A nanobody on the helical face of a bacterial HPr-family protein

The target is a bacterial phosphocarrier protein of the HPr family, the small proteins that relay phosphate during sugar uptake. The site poses a mixed chemical problem. Two helices offer greasy side chains, but lysines and histidines sit among them, and a neighbouring loop adds another lysine. A binder must cover the greasy parts with side chains that fit, while giving the charged and polar groups acceptable company.

The binder is a nanobody, a single antibody domain that makes contact mainly through three loops: CDR1, CDR2 and CDR3. Residues are numbered sequentially along each chain, not by an antibody scheme. Every structure and outcome here is a model's prediction, so experiments could show different binding effects.

Target sequence: MVRFEFLIKDPAGLLPEAAGKLVKEAIHCTSKVRIRKGEKSGDAKLIFHVLSLSAKAGDTLELLVEGEKEQEEAARLKEFAEANM

Starting nanobody: EVQLVESGGGLVQPGGSLRLSCAASGRTSSIVGMAWFRQAPGQEREFVAGIVESVNFILYADSVRGRFTNSRDNSKNTLYLQMNSLRAEDTAVYYCAATTRRSGMNLMSESSYDYWGQGTLVTVSS

The two are predicted to dock like this:
Amino acid sequence: MVRFEFLIKDPAGLLPEAAGKLVKEAIHCTSKVRIRKGEKSGDAKLIFHVLSLSAKAGDTLELLVEGEKEQEEAARLKEFAEANM
Amino acid sequence: EVQLVESGGGLVQPGGSLRLSCAASGRTSSIVGMAWFRQAPGQEREFVAGIVESVNFILYADSVRGRFTNSRDNSKNTLYLQMNSLRAEDTAVYYCAATTRRSGMNLMSESSYDYWGQGTLVTVSS
């Protein structure tokens, strides 16, 4: 299992458009991908799970990637999140 | 209950275009997601395109991205699939599907959808 954190930099927070981009990247992973904000967690491949976190500017989110290709898929997701969130 | 009726299938030449319609009726206000799937002879049914309009989330299979456009007319409760640059590989029965469940919804998974139309045949052949 690979885990990493990223900061929500967008002043509007994690709006549906940004959440949708993240979900699309997670869907292309063969690994299980979970997303967490504090005590709240969900499946990063499910759009309503990601939106229910209600992430705002300045919040730190954690991604947890577990599968056969977890190393390369986590690296890809981390690069995507840092560039787009 | 939700009923779905597909229309617009037919015979078209490679490179041509076709527009499919899926008319929803019944308890349509309960629909949270809709999708198109297709099944070629001897093959498993595969995801084509899906939409969760309330949050403007639209997803396409890689094989159709850039050629197919999924859209919805809320005033008519109708889902459209505009298919451009058609290829022989696009020949299939196309199914419209809908779900009323938010929990666990994966747009690409058949198991997410409880309501299905009867299908409309698209044949791409010269």
């Amino acid at each position: 299992m690979v885990r990493f954190e990223f900061l929500i930099k967008d002043p509007a927070g994690l709006l549906p458009e940004a959440a949708g981009k993240l979900v699309k990247e997670a869907i292309h992973c063969t690994s299980k991908v979970r997303i967490r904000k504090g005590e709240k967690s969900g499946d990063a491949k499910l759009i309503f799970h990601v939106l229910s976190l209600s992430a705002k500017a300045g919040d730190t989110l954690e991604l947890l990637v577990e599968g056969e290709k977890e190393q390369e898929e986590a690296a890809r997701l981390k690069e995507f999140a840092e560039a787009n969130m | 209950e939700v009923q779905l009726v597909e229309s617009g299938g037919g015979l078209v030449q490679p490179g041509g275009s076709l527009r499919l319609s899926c008319a929803a009726s019944g308890r349509t206000s309960s629909i949270v997601g809709m999708a198109w799937f297709r099944q070629a002879p001897g093959q498993e049914r595969e995801f084509v395109a899906g939409i969760v309009e309330s949050v403007n989330f639209i997803l396409y299979a890689d094989s159709v991205r850039g050629r197919f456009t999924n859209s919805r007319d809320n005033s008519k409760n109708t889902l459209y699939l505009q298919m451009n640059s058609l290829r022989a590989e696009d020949t299939a029965v196309y199914y419209c599907a809908a779900t009323t469940r938010r929990s666990g919804m994966n747009l690409m998974s058949e198991s997410s959808y409880d309501y299905w139309g009867q299908g409309t045949l698209v044949t791409v052949s010269s």

In the starting model, CDR2 supplies much of the interface. The binder's Phe57 lies against the target's Gly20, Val23, Lys24 and Ile47, Val55 covers Pro16 and Leu51, and Val52 meets Phe48. The backbone of Ile58 hydrogen-bonds to Lys24. From CDR3, Arg102 and Met105 also reach Phe48, and Asn106 rests on Leu46.

The first design combines p.Phe57Asp/p.Leu59Ile/p.Asn106Leu, two mutations in CDR2 and one in CDR3. Computed binding goes down, and the start remains the best design so far. Phe57 had its four-residue greasy contact, Leu59 a light touch on the target's Lys24 and Ile27, and Asn106 its place on Leu46. The model finds no reliable placement for the variant, so its new contacts cannot be read. A charged Asp probably suits Phe57's surroundings poorly, but the three effects cannot be separated.

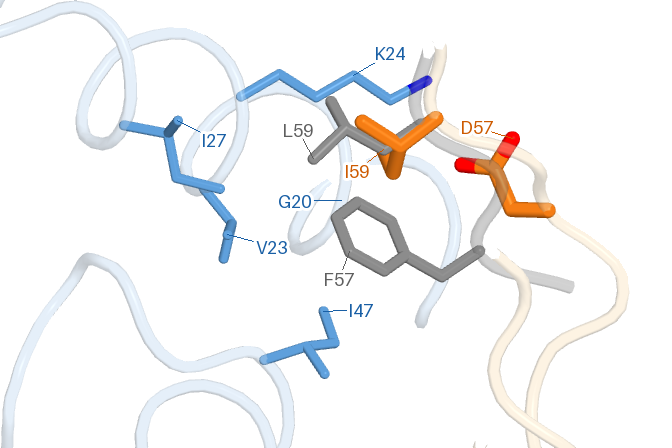
p.Phe57Asp and p.Leu59Ile laid onto the earlier pose, old side chains gray, new ones orange, and the target's Gly20, Val23, Lys24, Ile27 and Ile47 blue. In every panel, a dashed line is a polar contact in that particular model; a bond that most other predictions lack is treated as absent in the text.

The next design changes only the CDR2 phenylalanine, p.Phe57Pro. Computed binding goes down, and the mutation is dropped. Phe57 had covered Gly20, Val23, Lys24 and Ile47; no dependable pose shows what Pro57 does instead. Proline is smaller and has no aromatic ring, so it probably covers less of this patch.

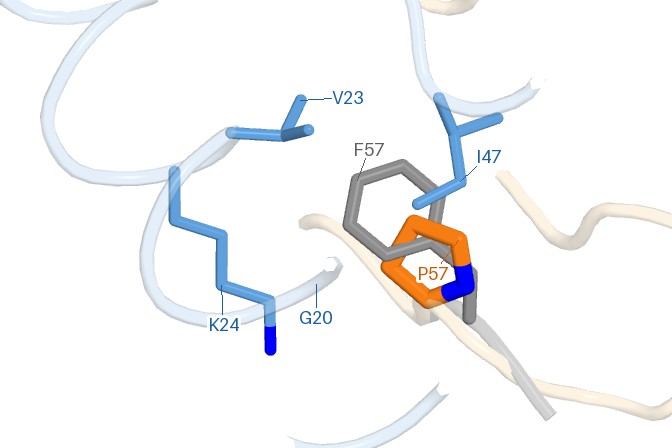
p.Phe57Pro laid onto the earlier pose, with the target's Gly20, Val23, Lys24 and Ile47.

In p.Ser54Asn, a small polar CDR2 residue becomes a larger polar one. Computed binding goes down, so Ser54 stays. Serine only grazes the target's Phe48, and the model does not place the asparagine variant with any certainty. So slight a starting contact does not explain the result.

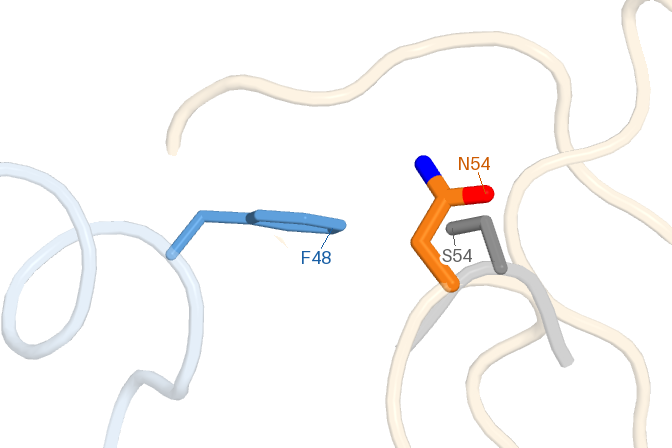
p.Ser54Asn beside the target's Phe48.

p.Leu59Arg puts a positive charge near the end of CDR2. Computed binding goes down, and Leu59 is kept. The leucine lightly touches Lys24 and Ile27 on the target, while the arginine variant has no trustworthy pose. Placing one positive charge near another, that of Lys24, is a likely cost.

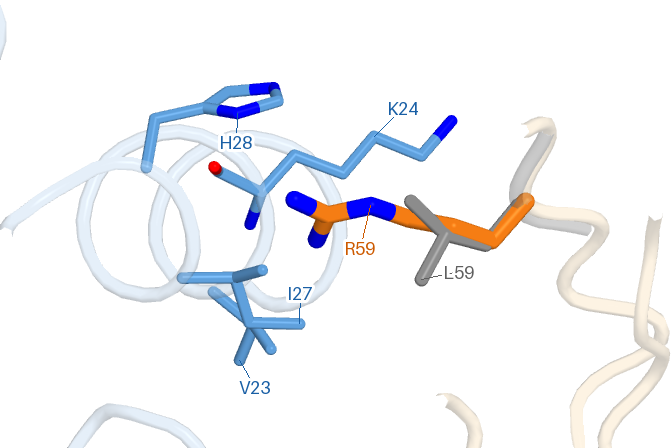
p.Leu59Arg laid onto the earlier pose, with the target's Val23, Lys24, Ile27 and His28.

Three greasy residues are exchanged for larger greasy ones in p.Val52Leu/p.Val55Met/p.Met105Trp. Computed binding goes down, and none of the three is carried forward. Before the change, Val52 and Met105 share the target's Phe48, and Val55 covers Pro16 and Leu51. The variant's interface is not resolved. Added bulk may crowd these contacts, though the design cannot say which mutation matters.

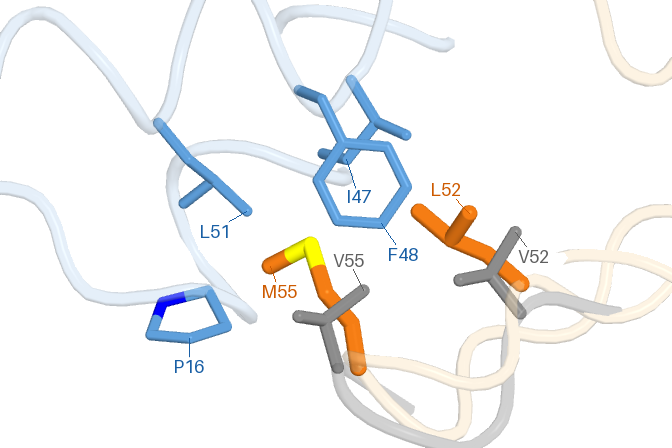
p.Val52Leu and p.Val55Met laid onto the earlier pose, with the target's Pro16, Ile47, Phe48 and Leu51.

p.Val52Asn tests polarity at one of those CDR2 positions alone. Computed binding goes down, and valine is retained. Val52 lies against the aromatic ring of the target's Phe48; where Asn52 would settle is left uncertain. A polar amide is probably a poorer neighbour for that ring than a greasy valine.

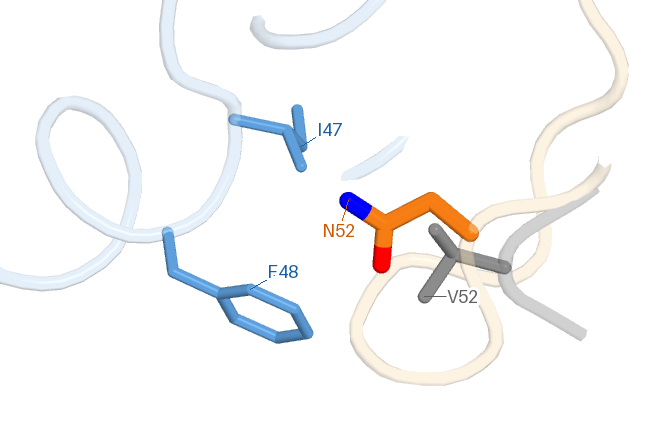
p.Val52Asn laid onto the earlier pose, with the target's Ile47 and Phe48.

With p.Phe57Trp, the central CDR2 residue stays aromatic but grows. Computed binding goes down, leaving the best design so far unchanged. Phe57 touches Gly20, Val23, Lys24 and Ile47, and the model does not commit to a pose for the tryptophan. The larger ring system may simply be too big for the space phenylalanine fills.

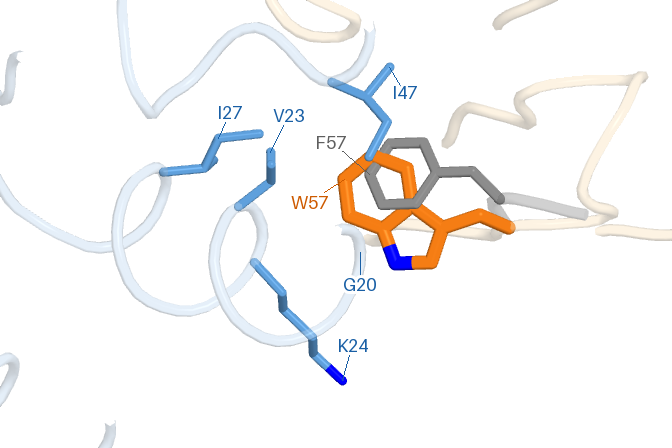
p.Phe57Trp near the target's Gly20, Val23, Lys24, Ile27 and Ile47.

Another CDR2 combination is p.Ser54Gly/p.Phe57Leu/p.Leu59His. Computed binding goes down, and all three mutations are set aside. Ser54 and Leu59 make only light contacts, with Phe48 and with Lys24 and Ile27 respectively, whereas Phe57 has its broad greasy one. No clear interface emerges for the variant. Leucine is greasy but lacks an aromatic ring, which may matter at position 57; the other two changes could contribute as well.

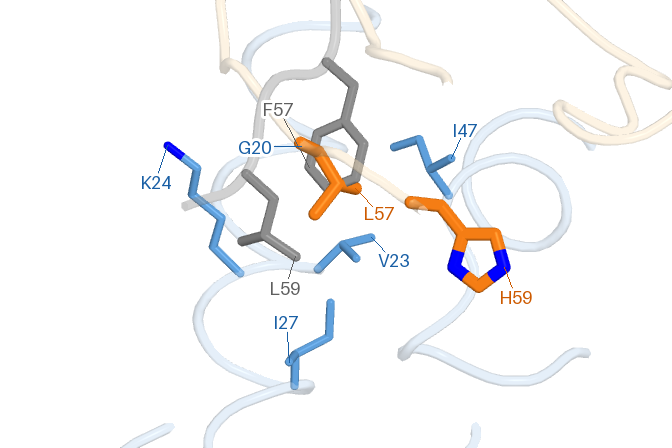
p.Phe57Leu and p.Leu59His near the target's Gly20, Val23, Lys24, Ile27 and Ile47.

p.Leu59Tyr returns to the end of CDR2 with a large aromatic side chain. Computed binding goes down, and leucine stays again. Its light touch on Lys24 and Ile27 gives way to an unsettled prediction. Tyrosine is bulkier and carries a polar hydroxyl, either of which may fit less well beside Ile27.

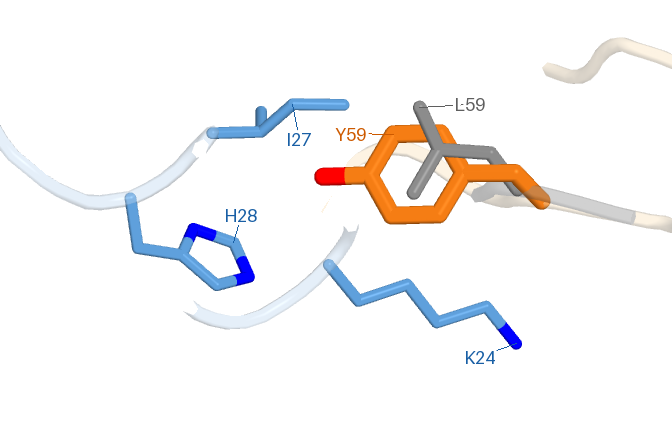
p.Leu59Tyr laid onto the earlier pose, with the target's Lys24, Ile27 and His28.

In p.Val52Arg, the CDR2 valine facing Phe48 becomes long and charged. Computed binding goes down, and the mutation is not kept. Val52's greasy contact with that phenylalanine has no readable replacement in the model. As with asparagine here, the likely problem is a polar group where a compact greasy one had been.

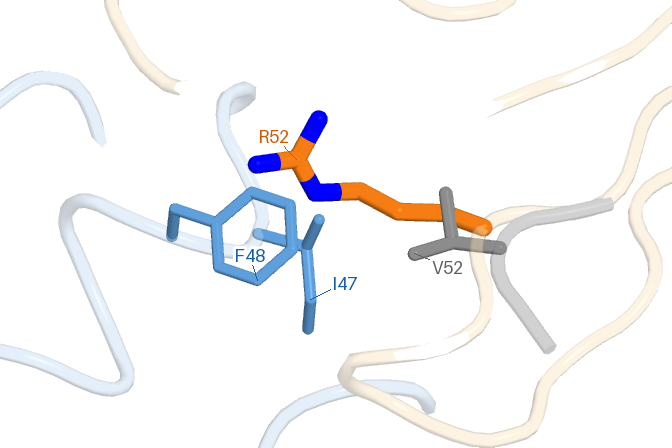
p.Val52Arg laid onto the earlier pose, with the target's Ile47 and Phe48.

p.Val55Tyr/p.Phe57Trp/p.Arg102Ala alters two CDR2 positions and one in CDR3. Computed binding goes down, so the start is still the best design so far. Val55 had covered Pro16 and Leu51, Phe57 its usual four residues, and Arg102 the target's Phe48. The variant's contacts stay undefined. Tryptophan at 57 also does poorly alone, but the tyrosine and alanine have not been tested separately.

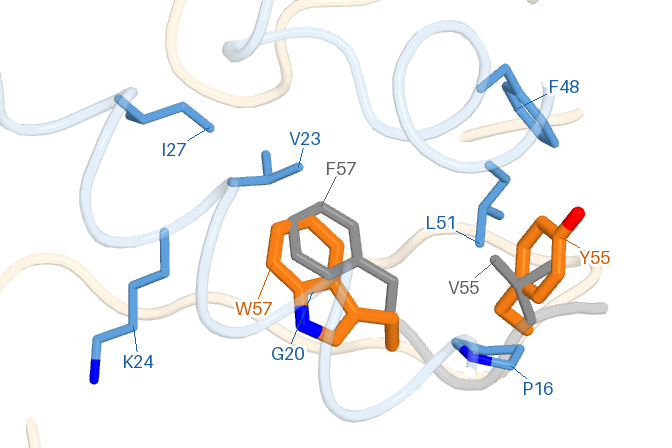
p.Val55Tyr and p.Phe57Trp near the target's Pro16, Gly20, Val23, Lys24, Ile27, Phe48 and Leu51.

p.Asn106Asp swaps a neutral CDR3 side chain for a negative one of similar size. Computed binding goes up, and this becomes the best design so far. Asn106 rests on the target's Leu46, and Asp106 does the same, so that contact does not account for the gain. The target's neighbouring Lys45 suggests a favourable charge attraction, although no direct contact with it is listed.

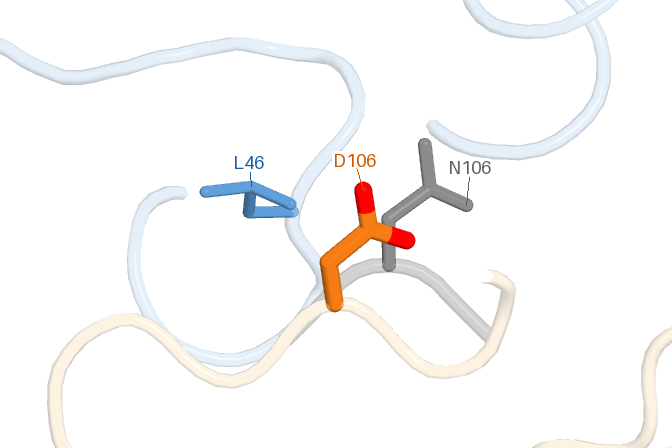
p.Asn106Asp beside the target's Leu46.

On that new background, p.Phe57Tyr adds just a hydroxyl group to the CDR2 ring. Computed binding goes down sharply, and phenylalanine stays. The old contacts with Gly20, Val23, Lys24 and Ile47 are replaced by no clear pose. The added polar group probably sits badly in a largely greasy setting.

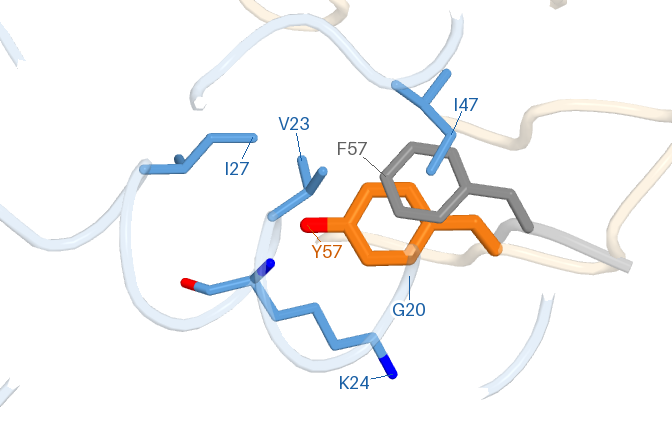
p.Phe57Tyr near the target's Gly20, Val23, Lys24, Ile27 and Ile47.

p.Met108Arg exchanges a greasy CDR3 side chain for a positive one. Computed binding goes up, and Arg108 is carried forward. Both Met108 and Arg108 lie against the target's Ile27; arginine's long carbon chain can plausibly preserve greasy contact. This model also loses a hydrogen bond between the binder's framework Arg65 and the target's His28, so the listed contacts do not explain the improvement.

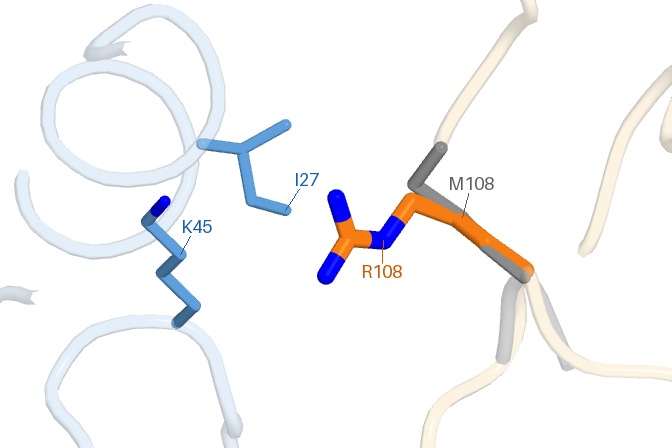
p.Met108Arg near the target's Ile27 and Lys45.

p.Val55Leu slightly enlarges a greasy CDR2 residue. Computed binding holds about steady, and valine remains in the best design so far. Val55 meets Pro16 and Leu51; Leu55 keeps both and adds Ile47 and Phe48. Leucine's extra size evidently allows more contact, but the prediction assigns it no clear benefit.

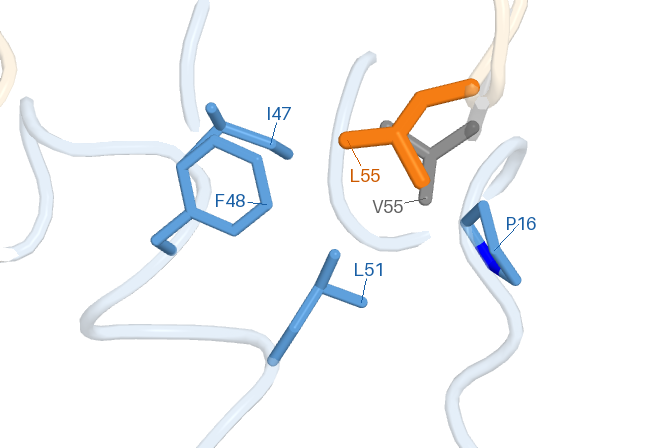
p.Val55Leu near the target's Pro16, Ile47, Phe48 and Leu51.

p.Gly33Ala/p.Glu53Pro/p.Ser103Lys places one mutation in each CDR. Computed binding goes up, and all three are carried forward together. None of these positions has a steady target contact before or after. The contacts therefore offer no explanation, and the gain cannot be assigned to any one mutation.

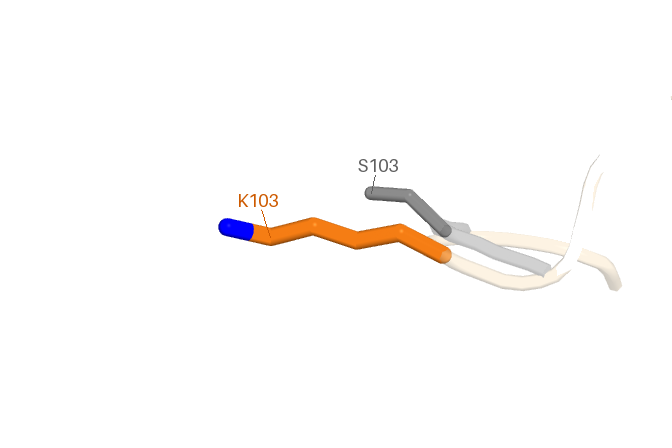
p.Ser103Lys in the binder's CDR3, with no target residue close enough to be drawn.

p.Phe57Trp is tried again, now on the improved background. Computed binding goes down sharply, and Phe57 stays. Its contacts with Gly20, Val23, Lys24 and Ile47 are unchanged by the earlier mutations, and once more the tryptophan variant has no firm placement. Excess size remains the simplest inference.

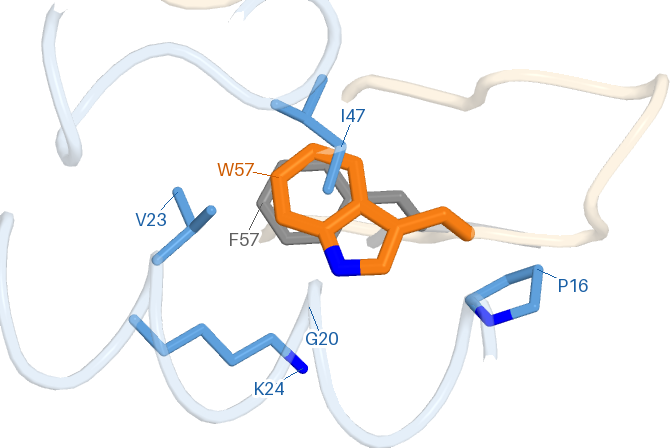
p.Phe57Trp on the improved background, with the target's Pro16, Gly20, Val23, Lys24 and Ile47.

p.Gly104Asp gives a bare CDR3 position an acidic side chain. Computed binding goes up, and the mutation is kept. Gly104 only brushes Leu46 and His49 on the target, while Asp104 forms a hydrogen bond to His49. That new polar contact is a likely contributor.

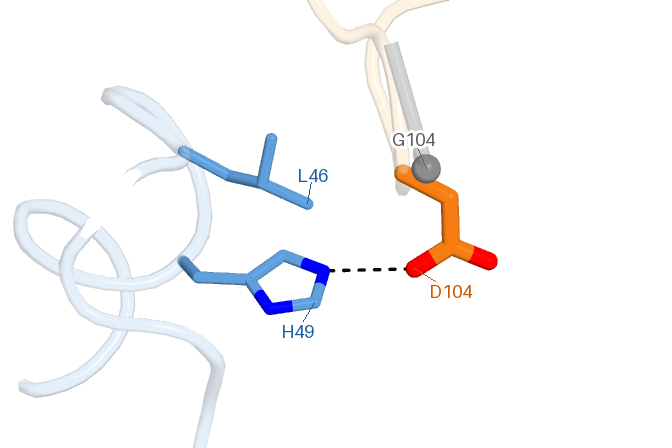
p.Gly104Asp near the target's Leu46 and His49.

This last design is the best overall, with computed binding far above the start. It carries p.Gly33Ala, p.Glu53Pro, p.Ser103Lys, p.Gly104Asp, p.Asn106Asp and p.Met108Arg. Its predicted interface is well defined, and the hydrogen bond from Arg65 to His28 is present again.

Final nanobody: EVQLVESGGGLVQPGGSLRLSCAASGRTSSIVAMAWFRQAPGQEREFVAGIVPSVNFILYADSVRGRFTNSRDNSKNTLYLQMNSLRAEDTAVYYCAATTRRKDMDLRSESSYDYWGQGTLVTVSS

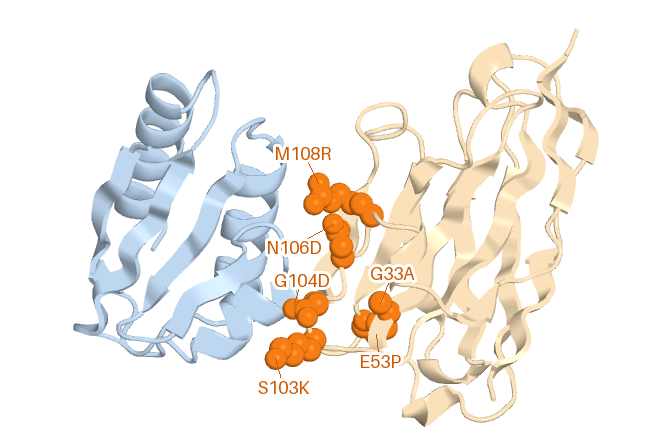
The whole final complex, target pale blue and binder pale orange, with side chains that differ from the start as orange spheres.

What does this target want from a binder? The predictions favor keeping phenylalanine at 57, against Gly20, Val23, Lys24 and Ile47. Tryptophan, tyrosine and proline each lower computed binding there on their own; aspartate and leucine were tested only in combinations. At 52, a compact greasy valine suits Phe48 better than asparagine or arginine, while leucine's own effect is unknown. Position 55 also wants a greasy residue, and valine and leucine look equivalent. Leucine at 59 is preferred over arginine and tyrosine.

CDR3 tolerates more charge. The predictions favor aspartate at 106, beside Leu46, and at 104, where it can bond to His49. Arginine at 108 can still cover Ile27. Arg102 and Met105 both meet Phe48, but they were changed only alongside other residues, so keeping them is the cautious choice rather than a proven need. The changes at 33, 53 and 103 help as a set, for reasons the contacts do not reveal. Above all, avoid putting polar or oversized side chains into the greasy CDR2 contacts, and place new charge at the CDR3 edge instead.